# Binding a DUF6852 domain-containing protein with a three-helix minibinder

The binder covers a patch of strands and loops on its target, a DUF6852 domain-containing protein, where hydrophobic side chains lie among positively charged arginines and lysines.

Target sequence: MNLEKFVAVTGNVNGVFKVMATRGNGLIITDLDTGKHKFASQRLNDFTPIESVGIYTDDDGTKPLPEIFQEMLNQLETNPPISHNAKPDELFAYFETVVPNYDRDKVLPRDIKKVIKWFMFLNDRNLLTADDTENPEEGETATLESEEDEATNTTSVEEITE

Starting binder, 71 residues: QDEEFLEIIFDKFAEIMEFFEDEGLFEDADELEAMFNYFLANPEDEEIRREFMKRFKEFYEEYKRRKEAKQ

Predicted starting complex, target first:
Amino acid sequence: MNLEKFVAVTGNVNGVFKVMATRGNGLIITDLDTGKHKFASQRLNDFTPIESVGIYTDDDGTKPLPEIFQEMLNQLETNPPISHNAKPDELFAYFETVVPNYDRDKVLPRDIKKVIKWFMFLNDRNLLTADDTENPEEGETATLESEEDEATNTTSVEEITE
Amino acid sequence: QDEEFLEIIFDKFAEIMEFFEDEGLFEDADELEAMFNYFLANPEDEEIRREFMKRFKEFYEEYKRRKEAKQ
């Protein structure tokens, strides 16, 4: 799954956007609902590239968000994401089905909420495409992706593993 | 969308913004940013585009003049 073009922004501008251009002093971002562009200054905003987010695993590693989203997408028909407003116990139970080996001491309910919110936001807009074994005939996958509702814009989450 | 055009303009915009911020010219930086965002928010308005290009050229000329005055 390719998430390289998506950024979560917090500050003067808030939400998940498409990156159009990158410079040292900020980004040109594209609103995913209107298609309009905006400059977001690094002086006034924090940027979190969605693809660079990782979730701690119990082996002192991380699982990259693209892999997590692919698994969530693969499970849509049999195990759709629960509400990001669900109780912590329910969030943990859902997340265990997606990342069985997540680090239970480091991963917080807030982290799971952000993962769900970002997934639903992007999936609701048909922006999550599997890039494994893709052929010209995959029209059904696109339809399924458009059926998954998005919740809301997101805030900064997780640190990025190096 | 005119991504190549925006890329060129964004290059020059970023160059000017960096100079203004490095020199502590934050009022100039804020004005340029506000003007650029107004243009970006109105991509189909030819009058706004024309006005932006005129004002942007003025910012670029001022930037060059100030940069050359630094020795």

Target residues are always labelled as such, and all others belong to the binder. At the start, Phe10 and Phe13 in helix 1 and Phe36 in helix 2 cover target Ala21, Ile28 and Phe39. Glu7 and Asp11 form salt bridges with target Arg23, as do Glu21 and Asp30 with target Arg43.

Nothing here has been measured: all structures and effects on binding are computed predictions. Each mutant is made from the current lead and compared with it, beginning with the starting design.

## Phe10Val/Phe36Tyr

Problem: If Phe10Val/Phe36Tyr were made, would binding suffer?

Solution: Yes, predicted binding suffers badly. In the lead, Phe10 rests against target Ala21, Arg23 and Ile28, and Phe36 against target Ile28 and Phe39. The mutant cannot be placed reliably on the target. Valine may leave a gap and tyrosine may bury a polar hydroxyl, but their effects cannot be separated.

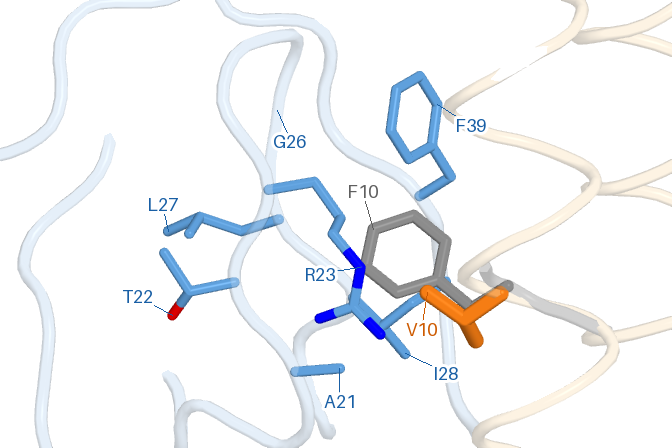
Phe10Val near target Ala21, Arg23 and Ile28, with the old side chain gray, the new one orange and target residues blue. Each close-up shows one of several predicted models, with close polar atoms joined by dashes; the text follows the consensus of the predictions, so the two can differ.

## Pro43Leu

Problem: Is Pro43Leu an upgrade over the current lead?

Solution: Yes, it is a predicted upgrade. The loop proline has no lasting target contact, whereas leucine reaches target His37, probably extending the packed surface. Glu7 also gains a backbone hydrogen bond with target Arg23, and Leu40 now meets target Phe39. This mutant becomes the current lead.

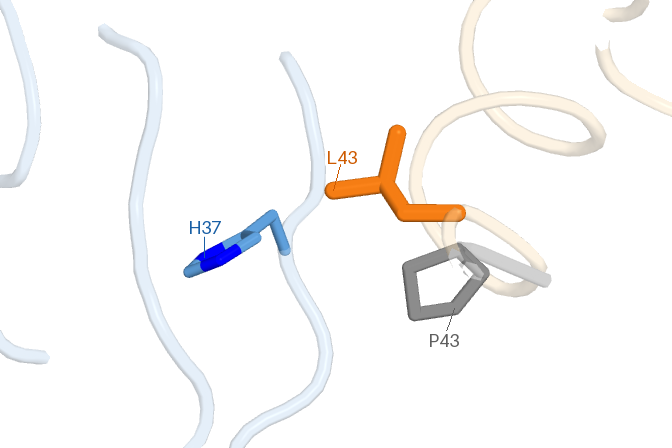
Pro43Leu beside target His37.

## Phe10Met/Asp11Gln/Phe13Arg

Problem: Would Phe10Met/Asp11Gln/Phe13Arg be a step backward?

Solution: Yes, modelled binding worsens sharply, and no dependable complex emerges. Helix 1 gives up the Phe10 ring on target Met20, Ala21 and Ile28, the Asp11 charge paired with target Arg23, and the Phe13 ring on target Phe39. Any of these losses could matter, as could adding arginine near a positive surface.

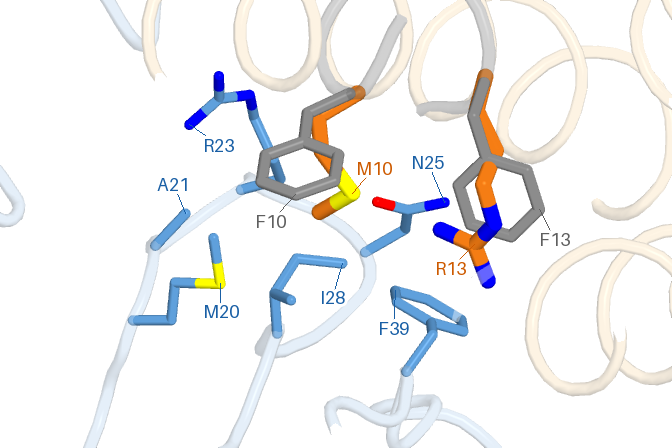
Phe10Met and Phe13Arg with target Met20, Ala21, Arg23, Ile28 and Phe39.

## Tyr38Ile/Lys64Leu/Arg66Glu

Problem: With Tyr38Ile/Lys64Leu/Arg66Glu, does the binder become less sticky toward the target?

Solution: No, it is predicted to be about equally sticky. Position 38 in helix 2 and positions 64 and 66 in helix 3 make no consistent target contact before or after, which probably explains their tolerance. The binder shifts on the target, but the lead is unchanged.

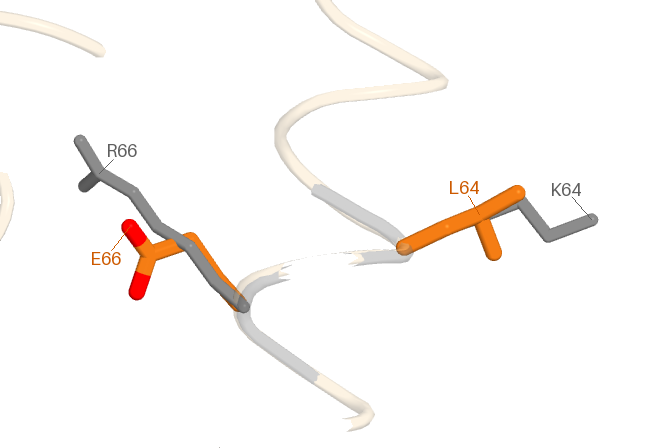
Lys64Leu and Arg66Glu, with no target residue near enough to draw.

## Phe13Met/Met17Ala/Lys57His

Problem: How is binding affected by Phe13Met/Met17Ala/Lys57His?

Solution: Very negatively, by prediction, leaving the binder's placement uncertain. In the lead, Phe13 lies against target Phe39, Met17 only grazes target Asn25 and Phe39, and Lys57 in helix 3 has no regular target partner. Loss of packing between aromatic rings is a plausible cause, though it is not tested alone.

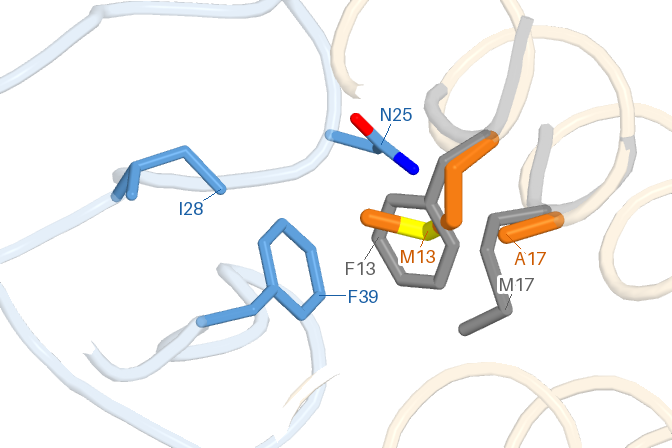
Phe13Met and Met17Ala near target Asn25, Ile28 and Phe39.

## Asn37Ile/Lys57Thr

Problem: If Asn37Ile/Lys57Thr were made, would binding suffer?

Solution: Yes, computed binding suffers greatly, with no trustworthy bound arrangement. Asn37 in helix 2 nestles against target Lys38 and Phe39 and hydrogen-bonds to the latter's backbone. An isoleucine side chain cannot make that bond, so it is a likelier culprit than the replacement of Lys57, which lies outside the interface.

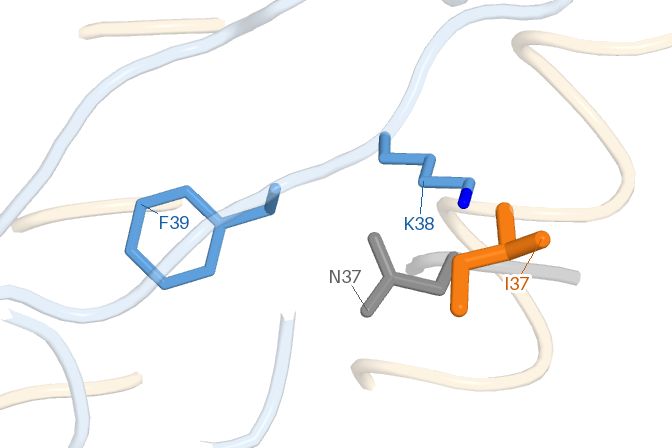
Asn37Ile beside target Lys38 and Phe39.

## Ala41Pro/Leu43Val

Problem: Is Ala41Pro/Leu43Val an upgrade over the current lead?

Solution: No, it is a large predicted downgrade, and the mutant finds no convincing position. Ala41 only brushes target Lys36 and His37, but proline there could distort the end of helix 2. Valine may also be too short to reach target His37 as Leu43 does.

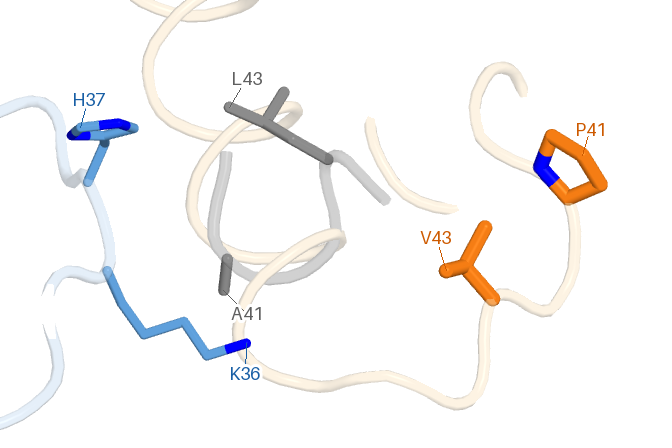
Ala41Pro and Leu43Val with target Lys36 and His37.

## Leu40Gly

Problem: Would Leu40Gly be a step backward?

Solution: Yes, predicted binding worsens drastically, and the complex is no longer modelled with confidence. Leu40 in helix 2 fits against target Ile28, His37, Lys38 and Phe39. Glycine removes that whole side chain and may loosen the helix too. Here a single replacement accounts for the loss.

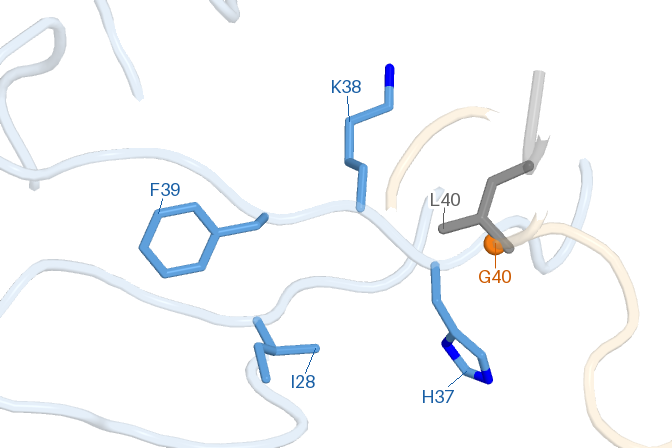
Leu40Gly facing target Ile28, His37, Lys38 and Phe39.

## Glu21Ser/Glu33Asp

Problem: With Glu21Ser/Glu33Asp, does the binder become less sticky?

Solution: Yes, it is expected to be less sticky. Glu21 in helix 1 has both packing and a salt bridge with target Arg43, while serine offers only a hydrogen bond. In helix 2, Glu33 leans on target Phe39, which the shorter aspartate scarcely reaches. The binder shifts, and either reduced contact could contribute.

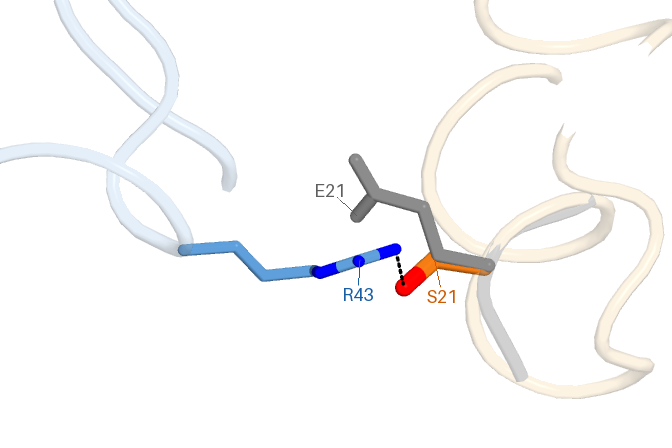
Glu21Ser beside target Arg43.

## Met17Gly/Asp28Leu

Problem: How is binding affected by Met17Gly/Asp28Leu?

Solution: Very positively, in the prediction. The replaced residues' own contacts do not explain it: Gly17 in helix 1 only skims target Asn25, and position 28 in helix 2 holds no target contact in either form. The binder does move, bringing Phe5 against target Asn153 and Val157, and Ile8 against that same valine in a target helix. Removing methionine's bulk might permit the move, but neither replacement can be credited alone. This mutant becomes the current lead.

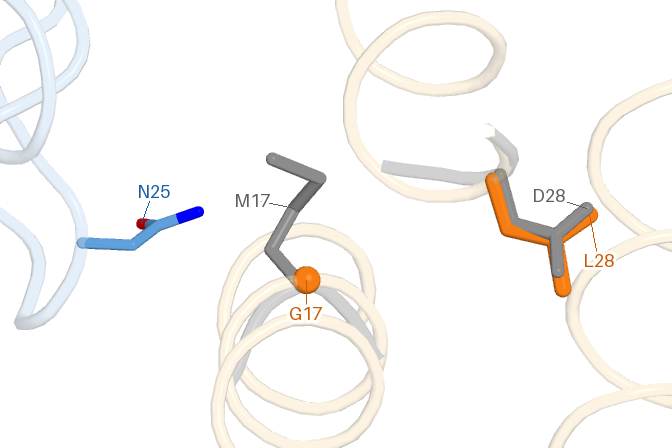
Met17Gly and Asp28Leu, shown with target Asn25.

## Lys12Met/Phe56Tyr

Problem: If Lys12Met/Phe56Tyr were made, would binding suffer?

Solution: Yes, modelled binding suffers. In the lead, Lys12 in helix 1 lies along target Ile160 and Thr161, and Phe56 in helix 3 meets target Ile160. Neither new residue keeps these contacts, and the shifted binder also loses those of Phe5 and Ile8. Either replacement may fit the target helix less well.

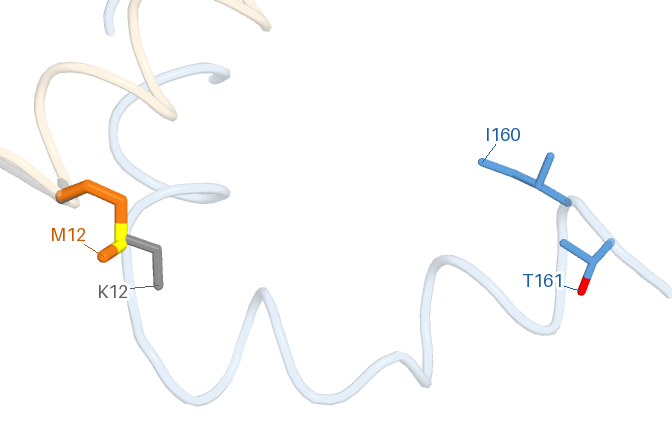
Lys12Met near target Ile160 and Thr161.

## Phe5Leu/Lys12Phe/Leu40Val

Problem: Is Phe5Leu/Lys12Phe/Leu40Val an upgrade over the current lead?

Solution: No, it is a predicted downgrade. The binder moves, and positions 5, 8, 9 and 12 let go of the target helix. Val40 keeps target His37 and Lys38 but misses target Ile28 and Phe39, and Asn37 loses its packing on that phenylalanine. This fits the glycine result in suggesting that position 40 needs leucine's reach, although the other replacements may share the blame.

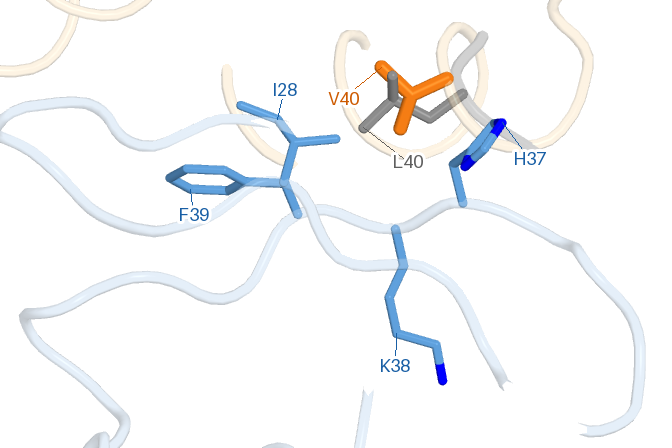
Leu40Val facing target Ile28, His37, Lys38 and Phe39.

## Lys12Tyr/Ala29Leu/Tyr38Ile

Problem: Would Lys12Tyr/Ala29Leu/Tyr38Ile be a step backward?

Solution: No, it is a predicted step forward. Leu29 in helix 2 presses against target Arg43, which alanine hardly reaches. Position 12 trades target Ile160 and Thr161 for target Val157, while position 38 stays off the interface. As the binder resettles, Glu18 hydrogen-bonds to the backbone of target Asn25 and Glu21 packs against target Arg43.

Phe5, Ile8 and Ile9 lose target Val157, so those contacts appear dispensable. Closer packing around the target's loops may compensate, though no replacement is isolated. This mutant becomes the current lead.

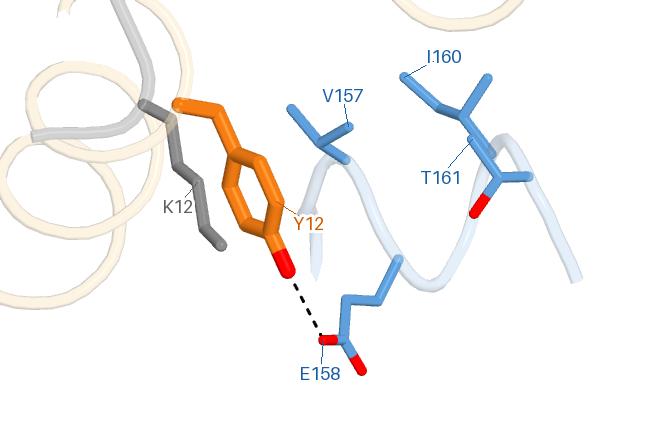
Lys12Tyr with target Val157, Glu158, Ile160 and Thr161.

## Glu21Pro/Glu33Gln/Ala41Leu

Problem: With Glu21Pro/Glu33Gln/Ala41Leu, does the binder become less sticky?

Solution: Yes, it is computed to be far less sticky, with no reliable placement. In the lead, Glu21 touches target Arg43, and Glu33 forms a salt bridge with it while resting on target Phe39. Proline may disrupt helix 1, glutamine lacks the charge for that bridge, and Leu41 could crowd target Lys36 and His37. Their individual shares are unknown.

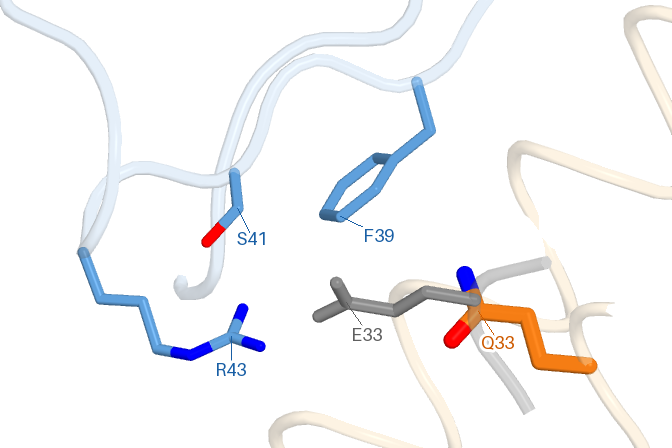
Glu33Gln near target Phe39, Ser41 and Arg43.

## Glu3His

Problem: How is binding affected by Glu3His?

Solution: Hardly at all, according to the prediction. Neither side chain at this early position in helix 1 steadily engages the target. With a shift in the binder, Ile9 meets target Ile160 while Glu61 approaches the like-charged target Glu158, effects that may offset each other. The lead keeps Glu3.

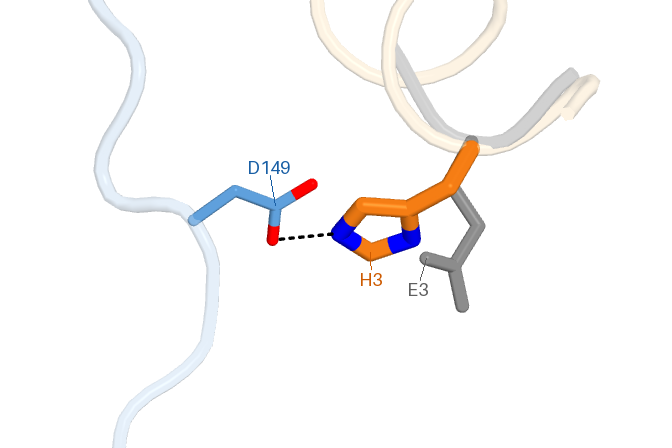
Glu3His, shown with target Asp149.

## Arg49Tyr

Problem: If Arg49Tyr were made, would binding suffer?

Solution: No, it is expected to hold roughly steady. Neither arginine nor tyrosine at this helix 3 position makes a persistent target contact, so exchanging a charge for a ring seems to matter little. The replacement is not carried forward.

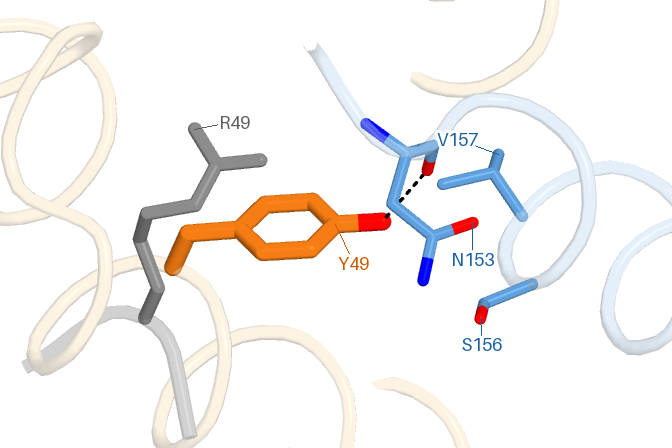
Arg49Tyr with target Asn153, Ser156 and Val157.

## Asp11Lys/Met53Phe

Problem: Is Asp11Lys/Met53Phe an upgrade over the current lead?

Solution: No, it is a steep downgrade in predicted binding. The salt bridge from Asp11 to target Arg23 gives way to a glancing contact between two positive residues. In helix 3, Phe53 loses methionine's packing against target Ile160, and the binder shifts. Charge reversal is a plausible cause, but both replacements may contribute.

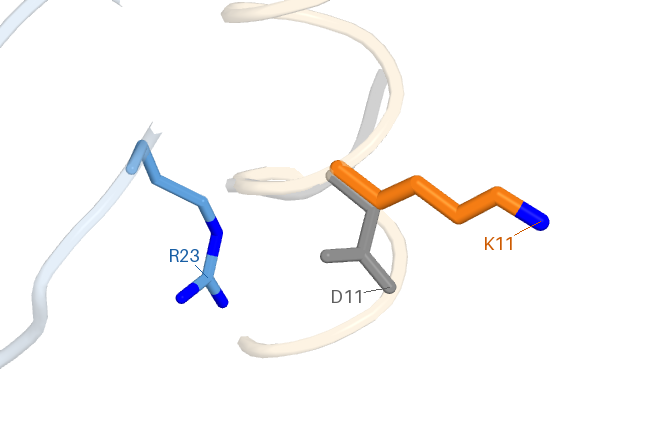
Asp11Lys beside target Arg23.

## Phe5Tyr/Leu29Glu/Asn37Trp

Problem: Would Phe5Tyr/Leu29Glu/Asn37Trp be a step backward?

Solution: Yes, modelled binding worsens severely, and no credible bound structure results. Phe5 has no stable target contact in the lead, but Leu29 rests on target Arg43 and Asn37 bonds to the backbone of target Phe39. Glutamate could in principle pair with that arginine, whereas bulky tryptophan is unlikely to reproduce asparagine's bond. Suspicion again falls on position 37, without proof.

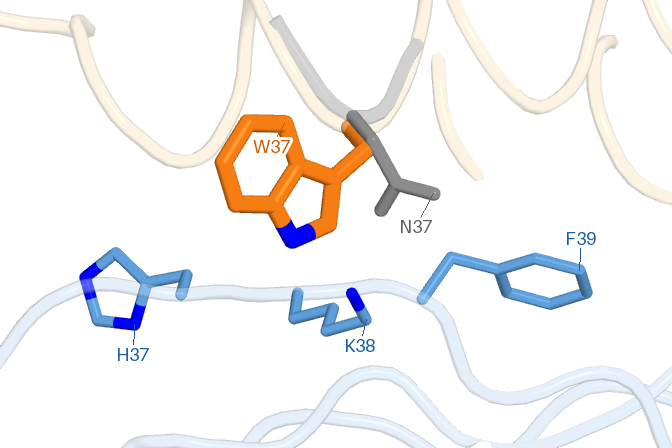
Asn37Trp near target His37, Lys38 and Phe39.

## What this target wants from a binder

The best design overall is the Lys12Tyr/Ala29Leu/Tyr38Ile mutant, which also inherits Pro43Leu and Met17Gly/Asp28Leu. It is predicted to bind far better than the start, with a confidently modelled interface.

Final sequence: QDEEFLEIIFDYFAEIGEFFEDEGLFELLDELEAMFNIFLANLEDEEIRREFMKRFKEFYEEYKRRKEAKQ

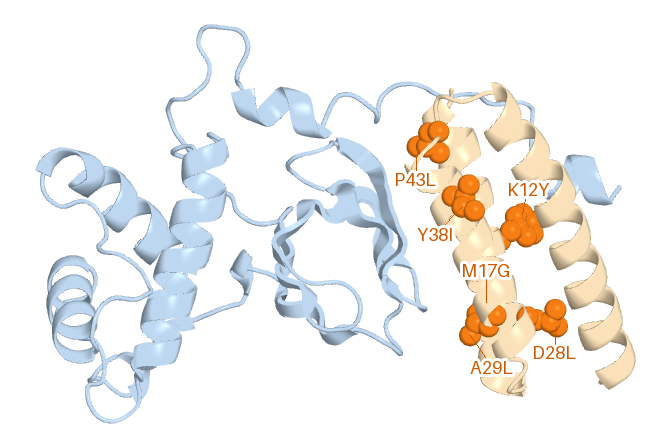
The final complex, with the target pale blue, the binder pale orange and side chains that differ from the start as orange spheres.

The predictions favor a hydrophobic center over target Ile28 and Phe39, with aromatic rings at binder positions 10, 13 and 36 and leucine at 40. Beside it, they favor asparagine at 37 to bond with the target backbone and leucine at 43 against target His37. Leu40 and Leu43 have the most direct support, since single replacements test them.

Around this center, the predictions favor acidic side chains at 7 and 11 for target Arg23, and at 21, 30 and 33 around target Arg43, where Leu29 adds packing. Glu18 bonds to the backbone of target Asn25, while Tyr12, Met53, Phe56 and Tyr60 cover target Val157 and Ile160. Gly17 and Leu28 are favored as a pair, for reasons that remain uncertain.

The predictions argue against shrinking the central side chains, replacing Asn37, removing or reversing the charges facing the target's arginines, and putting proline into the contacting helices. Replacements at positions 3, 38, 49, 64 and 66 appear tolerated, with no evidence of a gain of their own.